Biochemist: A loop arginine, next to a patch of aromatic side chains, stands out at this site on N-acetyltransferase GCN5 from Pseudomonadota.

The target sequence is: MTPILWRRAEAQDAAALSLLGGATFLASFAHDHPGDALIAHIRSAHGEAYYAAALADRDQVLLIGETPLGAPVGYALLTPPALPIETREGDLELKRIYLLSGWQGGGNGARLMALVMEEARWRGAKRLLLAVYERNKQAQRFYARHGFTEVSETVFMVGDVPFRDLIFAAPLE

The starting 74-residue minibinder is: MSSEERLSPEGQAALQKLKDAIITGDPEILRAFIEENADKLTKEVLEALADIMEQNPNGILRDPFQDIMRAIQQ

The two are predicted to dock like this:
Amino acid sequence: MTPILWRRAEAQDAAALSLLGGATFLASFAHDHPGDALIAHIRSAHGEAYYAAALADRDQVLLIGETPLGAPVGYALLTPPALPIETREGDLELKRIYLLSGWQGGGNGARLMALVMEEARWRGAKRLLLAVYERNKQAQRFYARHGFTEVSETVFMVGDVPFRDLIFAAPLE
Amino acid sequence: MSSEERLSPEGQAALQKLKDAIITGDPEILRAFIEENADKLTKEVLEALADIMEQNPNGILRDPFQDIMRAIQQ
């Protein structure tokens, strides 16, 4: 199995992160969305300018994973918390964590999470936060194996149907 | 058979338009769509959306669809 080599992303990685963001978005939505809508969203929310701004923000950090040949295959984004929860000094949010399709097995997800937590600790964080859809039990089990527990929830209503996210927290010592 | 496949053609069209509105990432577009189309956004249509979101195609990692919806909510 080809190893993934992880590092902190730098300003020159904006193009690679844009490609990764676009690729994960297409993998998620290409089967049932019009292509022009997908392209427009990717250019807006996963454009180089978006990632360049994130890379320039000293309160955010991106991890990028590459093959030994330098091909980008995954990334994670840590930010100040923006979740609807009473935050504490030392809180950090795991905003994005992705691996390209075909790279998600073989313990790669667990390794990426371990590196995310080490980065958060190195930055002085005391608690790592994330949101996960209430009905995504598989992801919840994955986060639980890494020390996350539910501390709150938030609800988005579409009409009278609730879409509930759970807010998970992991202590970082 | 998925809950989406069980929808009428009209329900499937409404679900597709709802997904399209969400993917713009624009809270004003989504809000206007929901207001203008409330009669077409039946419980069956909205449960089909919930089922799609449950099936997260990126495995155990973050669901990009859910991230878009949460960003719209602020």

How do they meet?

Structural biologist: Every structure and binding outcome here is computed, not measured. That arginine, target Arg135, forms salt bridges with binder helix 4, which also covers target Tyr133, Val158, Val161 and Phe163. Binder helix 2 rests against target Phe25 and Phe29, while helix 5 lies across the target's strands.

Biochemist: What happens if the binder has methionine in place of Glu54, alanine in place of both Gly59 and Leu61, and valine in place of Arg70?

Structural biologist: Predicted binding is much weaker, and no reliable pose emerges. Losing Glu54's salt bridge to target Arg135 and Leu61's packing around target Tyr98 may both contribute.

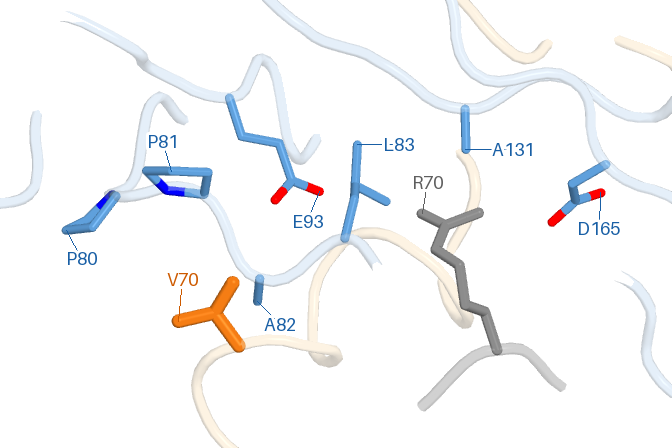
Valine in place of Arg70, overlaid on the earlier pose near target Leu83 and Ala131, with the old side chain gray, the new orange and target residues blue. Dashes in these pictures mark polar contacts in a single prediction; a bond that most other predictions lack is treated as absent in the text.

Biochemist: And glutamate in place of Asp20, alanine in place of Ile23, proline in place of Ile60 and leucine in place of Met69?

Structural biologist: Computed binding goes down. The pose is uncertain, but alanine probably cannot cover target Phe25 and Phe29 as Ile23 does.

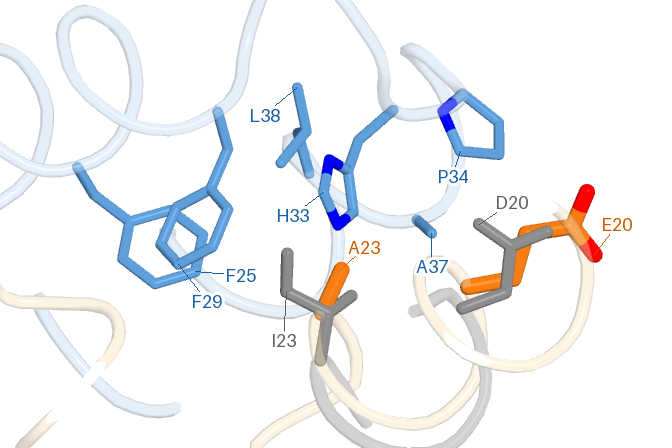
Alanine in place of Ile23 and glutamate in place of Asp20, near target Phe25, Phe29 and His33.

Biochemist: What about lysine in place of Gln16, phenylalanine in place of Leu46 and leucine in place of Asp67?

Structural biologist: This candidate is expected to reduce affinity sharply, and cannot be placed with confidence. Leucine cannot make Asp67's hydrogen bond to target Tyr98, and phenylalanine may crowd target Val158 and Val161.

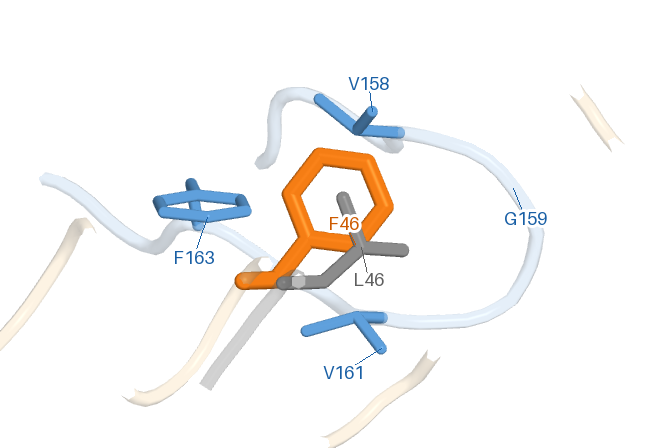
Phenylalanine in place of Leu46, overlaid on the earlier pose near target Val158 and Val161.

Biochemist: Suppose we have glutamate in place of Ala13, methionine in place of Ile23, glutamine in place of Ala50 and histidine in place of Arg62?

Structural biologist: Predicted binding is improved, making this the best design so far and the new base. Flexible Met23 reaches target Ala37 and Leu38. Gln50 adds hydrogen bonds to target Arg135 and the Pro162 backbone, which alanine's methyl group cannot offer. His62 trades arginine's hydrogen bonds for packing against target Arg96 and Ile97, and Glu13 makes no lasting contact. The gains plausibly outweigh binder Glu47's lost salt bridge, though no mutation is isolated.

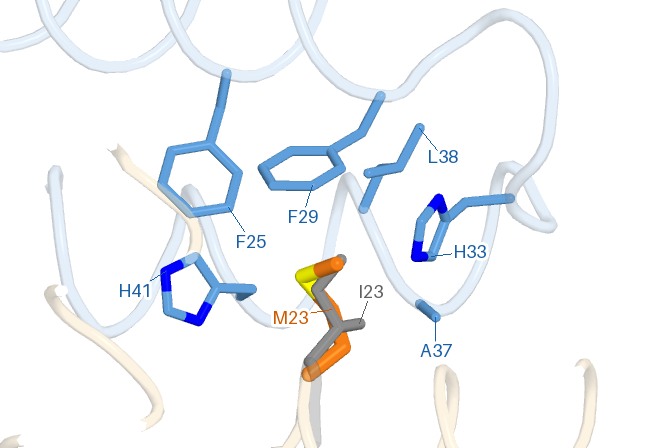
Methionine in place of Ile23, near target Phe25, Ala37, Leu38 and His41.

Biochemist: From there, what of isoleucine in place of Leu46, valine in place of Ile60 and threonine in place of Asp67?

Structural biologist: They are expected to hurt. Asp67 now forms a salt bridge with target Arg96, and neutral threonine loses it. That may outweigh Ile46's added contact with target Phe163.

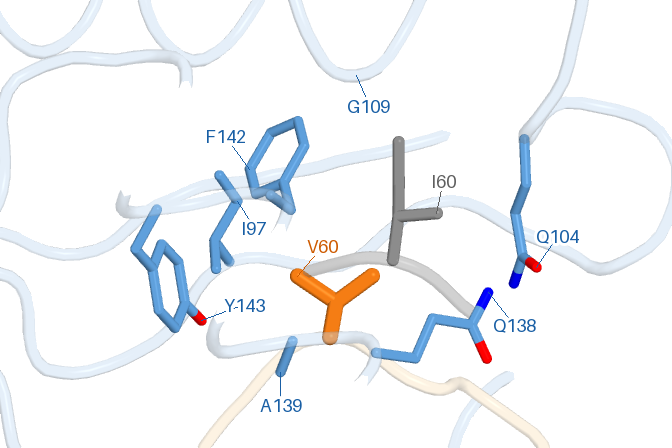
Valine in place of Ile60, near target Phe142 and Tyr143.

Biochemist: How about arginine in place of Ala32, aspartate in place of Asn56 and methionine in place of Ile60?

Structural biologist: Computed binding goes up, and all three carry forward. The pose shifts: whereas Ile60 touches target Phe142, Met60 lies against target Thr24, Phe25, Ser28 and Phe29, a partly aromatic surface that may suit its pliable chain. Binder His62 gains a hydrogen bond to target Asp165. Asp56, in a loop, only grazes the target, and Arg32 has no stable contact.

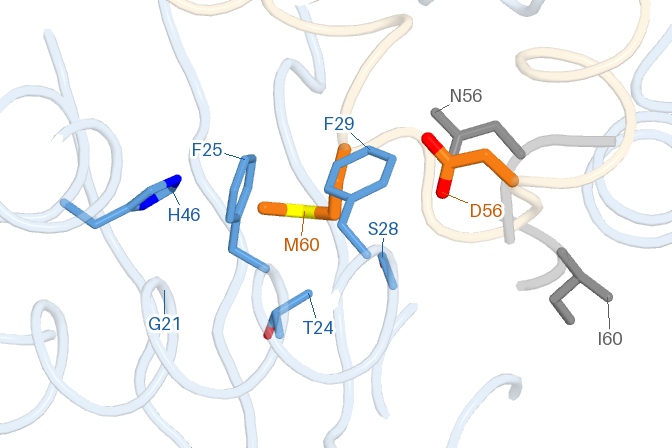
Methionine in place of Ile60 and aspartate in place of Asn56, near target Phe25 and Phe29, with the old binder overlaid on the new pose.

Biochemist: And arginine in place of Glu47, glutamate in place of Asp63 and methionine in place of Ile72?

Structural biologist: Predicted binding is reduced, for no reason the contacts make clear. Glu63 keeps the salt bridge to target Arg96 and adds a hydrogen bond to target Tyr98, while Met72 still meets target Phe156.

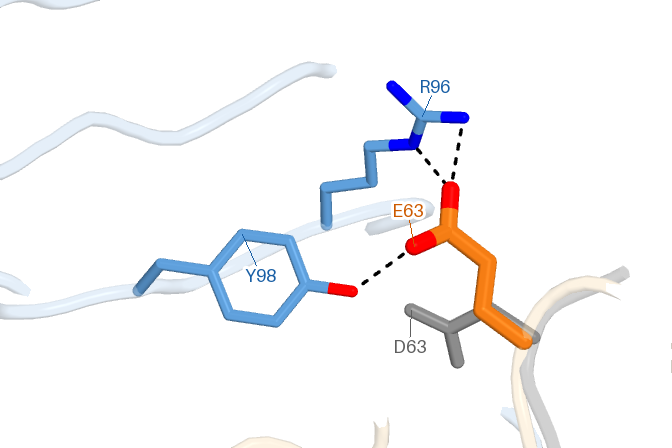
Glutamate in place of Asp63, beside target Arg96 and Tyr98.

Biochemist: What comes of tyrosine in place of Leu46, isoleucine in place of Asp56 and valine in place of Met69?

Structural biologist: Computed binding drops steeply, leaving no dependable pose. Tyrosine may be too bulky against target Val158 and Val161, and valine is less suited to a helix than methionine.

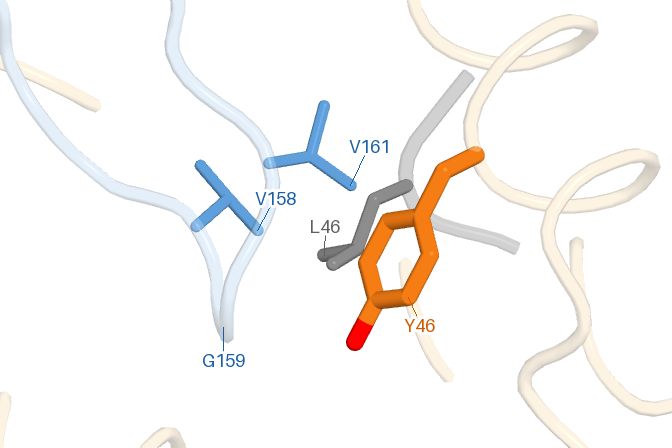
Tyrosine in place of Leu46, near target Val158 and Val161.

Biochemist: What about tyrosine in place of Gln50, glutamine in place of Asn58 and serine in place of Met60?

Structural biologist: That combination is expected to hurt badly. Its placement is unclear, but it probably sacrifices Gln50's side-chain hydrogen bonds and Met60's nonpolar cover of target Phe25 and Phe29.

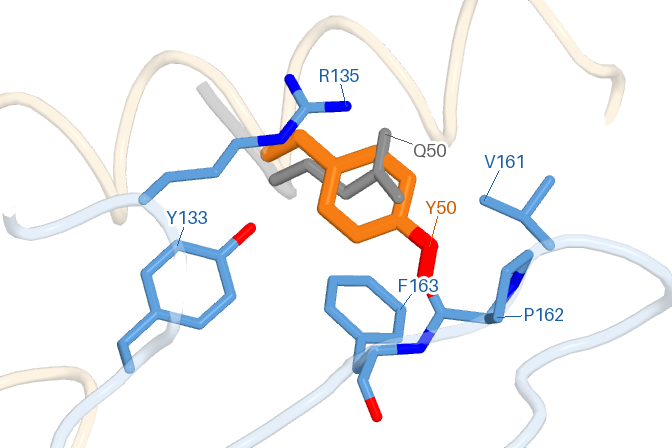
Tyrosine in place of Gln50, near target Arg135 and Pro162.

Biochemist: And leucine in place of Asp56, tyrosine in place of both Met69 and Gln74, and phenylalanine in place of Ile72?

Structural biologist: Predicted binding is far weaker. Without a trustworthy pose, I can only suggest that the new rings crowd target Phe156, where Met69 normally rests.

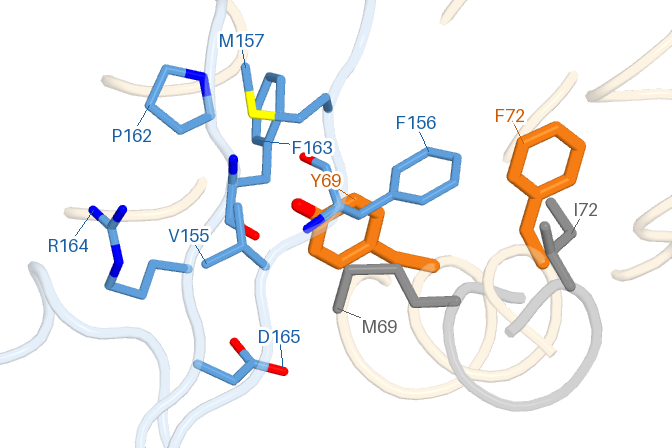
Tyrosine in place of Met69 and phenylalanine in place of Ile72, overlaid on the earlier pose near target Phe156.

Biochemist: How do tyrosine in place of Lys43, isoleucine in place of Leu46 and methionine in place of Leu49 fare?

Structural biologist: They are expected to reduce affinity greatly. All three helix 4 side chains touch the target's nonpolar patch, yet binder Gln50 loses contact with target Val161, and binder Gln73 loses a hydrogen bond to the target Val155 backbone. Repacking may disturb the wider fit, though the size of the drop is hard to explain.

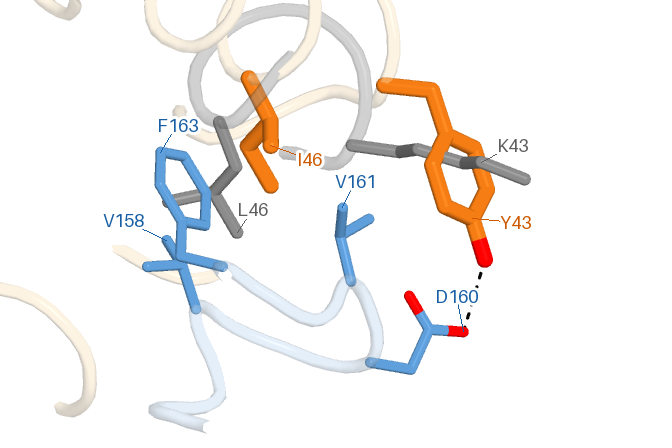
Isoleucine in place of Leu46 and tyrosine in place of Lys43, near target Val158, Val161 and Phe163.

Biochemist: What of serine in place of Gln16, methionine in place of Leu46, leucine in place of Met53 and glutamine in place of Asn58?

Structural biologist: Computed binding goes down markedly. Met46 and Leu53 retain the nonpolar contacts, but Gln58 leaves target Tyr98 and binder Gln50 loses its backbone hydrogen bond to target Tyr133. Helix 4 may sit less snugly.

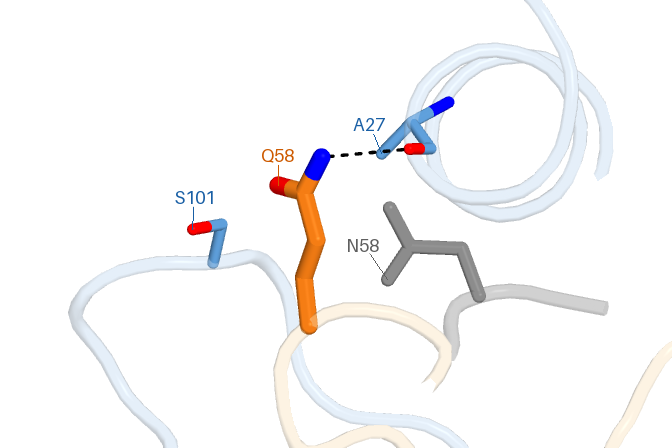
Glutamine in place of Asn58, near target Ala27 and Ser101, with the old binder overlaid on the new pose.

Biochemist: And asparagine in place of Arg6, serine in place of Thr24 and leucine in place of Pro64?

Structural biologist: These are expected to enhance affinity, and they join the best design so far. The effect looks indirect: Asn6 has no steady partner, Ser24 skims target His41, and Leu64 skims target Phe25. Removing proline may relax helix 5. Elsewhere, binder Asp20 gains hydrogen bonds to target His33 and His41, although binder Asp63 loses its salt bridge.

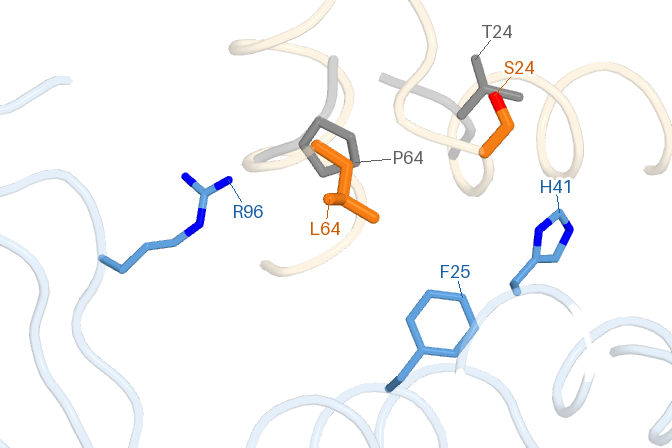
Serine in place of Thr24 and leucine in place of Pro64, near target Phe25, His41 and Arg96.

Biochemist: What happens with glycine in place of Glu54, tryptophan in place of Asp63 and valine in place of Met69?

Structural biologist: Predicted binding is weaker. Glycine gives up the salt bridge to target Arg135, and tryptophan the hydrogen bond to target Tyr98. Val69 still reaches target Phe156, so the polar losses seem the likelier cause.

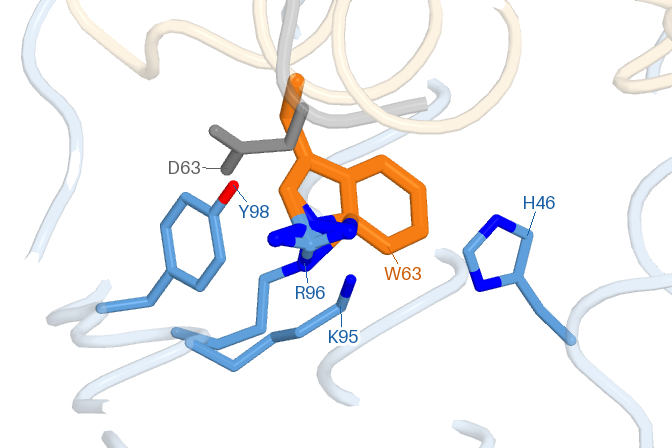
Tryptophan in place of Asp63, near target Arg96 and Tyr98.

Biochemist: How about serine in place of Asp20, phenylalanine in place of Met23, alanine in place of Gln50 and tyrosine in place of Met60?

Structural biologist: Computed binding falls a long way. Both rings keep the methionines' partners, and Tyr60 even hydrogen-bonds to target His46. However, Ala50 loses Gln50's hydrogen bonds and Ser20 loses the one to target His41, suggesting that added bulk cannot replace them.

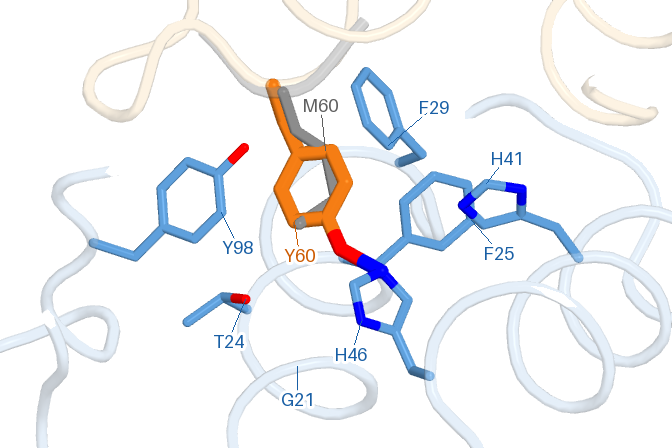
Tyrosine in place of Met60, near target Phe25, Phe29 and His46.

Biochemist: And serine in place of Asp20 with glycine in place of Gln50, proline in place of Asp51 and leucine in place of Met69?

Structural biologist: The set is expected to hurt. Target Arg135 loses both its hydrogen bond from Gln50 and its salt bridge with Asp51. Glycine and proline may also destabilize helix 4.

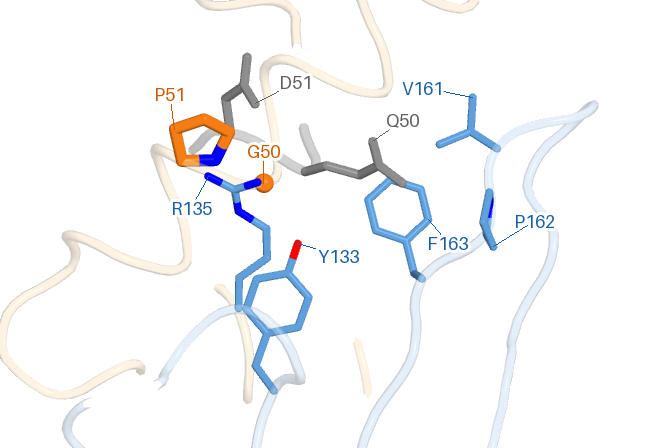
Glycine in place of Gln50 and proline in place of Asp51, near target Tyr133 and Arg135.

Biochemist: What about tyrosine in place of Asp51, methionine in place of His62 and tryptophan in place of Asp67?

Structural biologist: Predicted binding is greatly reduced. The aspartates' salt bridges to target Arg135, Lys95 and Arg96 vanish, as does His62's hydrogen bond to target Asp165. Large, greasy side chains probably serve these charged partners poorly.

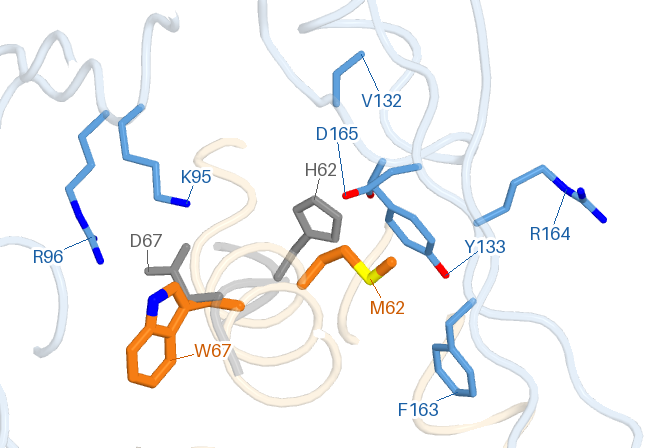
Methionine in place of His62 and tryptophan in place of Asp67, near target Lys95, Arg96 and Asp165.

Biochemist: And asparagine in place of Leu46, valine in place of Phe65 and histidine in place of Arg70?

Structural biologist: Computed binding goes down sharply. Phe65 spans target Phe156, Val158 and Phe163, which the smaller valine fails to hold. His70 loses the salt bridge to target Glu93, and polar Asn46 leaves target Val158. Each loss could contribute.

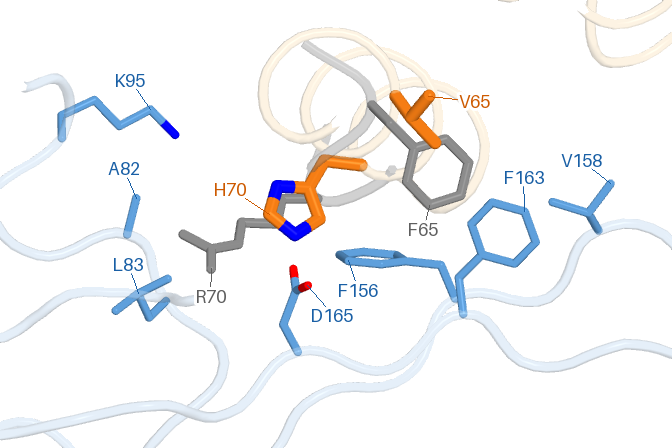
Histidine in place of Arg70 and valine in place of Phe65, near target Leu83, Phe156 and Phe163.

Biochemist: Which design is best overall?

Structural biologist: The one that acquires leucine in place of Pro64, with far stronger predicted binding than the start. It carries Glu13, Met23, Gln50 and His62, then Arg32, Asp56 and Met60, then Asn6, Ser24 and Leu64.

Its sequence is: MSSEENLSPEGQEALQKLKDAIMSGDPEILRRFIEENADKLTKEVLEALQDIMEQDPNGMLHDLFQDIMRAIQQ

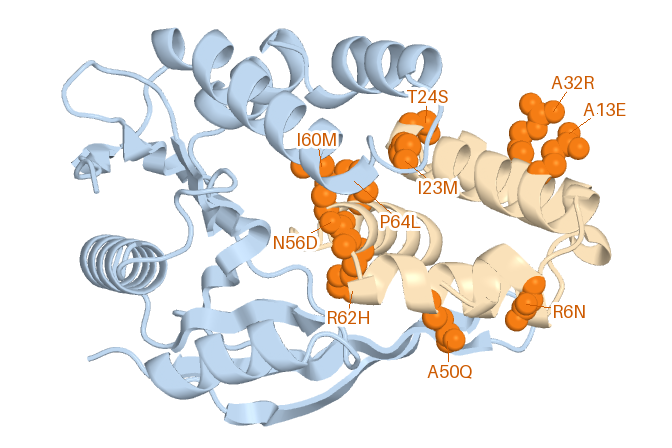
The final complex, with the target pale blue, the binder pale orange and side chains that differ from the start as orange spheres.

Biochemist: So what does this target want from a binder?

Structural biologist: The predictions favor fitted nonpolar packing bordered by matched polar groups, although grouped mutations leave individual credit uncertain. Flexible methionines at binder positions 23 and 60 cover target Phe25 and Phe29. Binder Leu46, Phe65 and Met69 cover the patch formed by target Phe156, Val158, Val161 and Phe163.

Target Arg135 is best served by glutamine at binder position 50 and acids at 51 and 54. Binder Asp67 pairs with target Lys95 and Arg96, and binder Arg70 with target Glu93. Hydrogen bonds link binder Asp20 to target His33 and His41, binder His62 to target Asp165, and binder Asp63 to target Tyr98.

The predictions argue against stripping those polar groups, shrinking Phe65, or putting glycine or proline in helix 4. Every candidate replacing Leu46 or Met69 also has weaker predicted binding, even where new contacts appear, so extra packing is not favored at the cost of existing hydrogen bonds and salt bridges.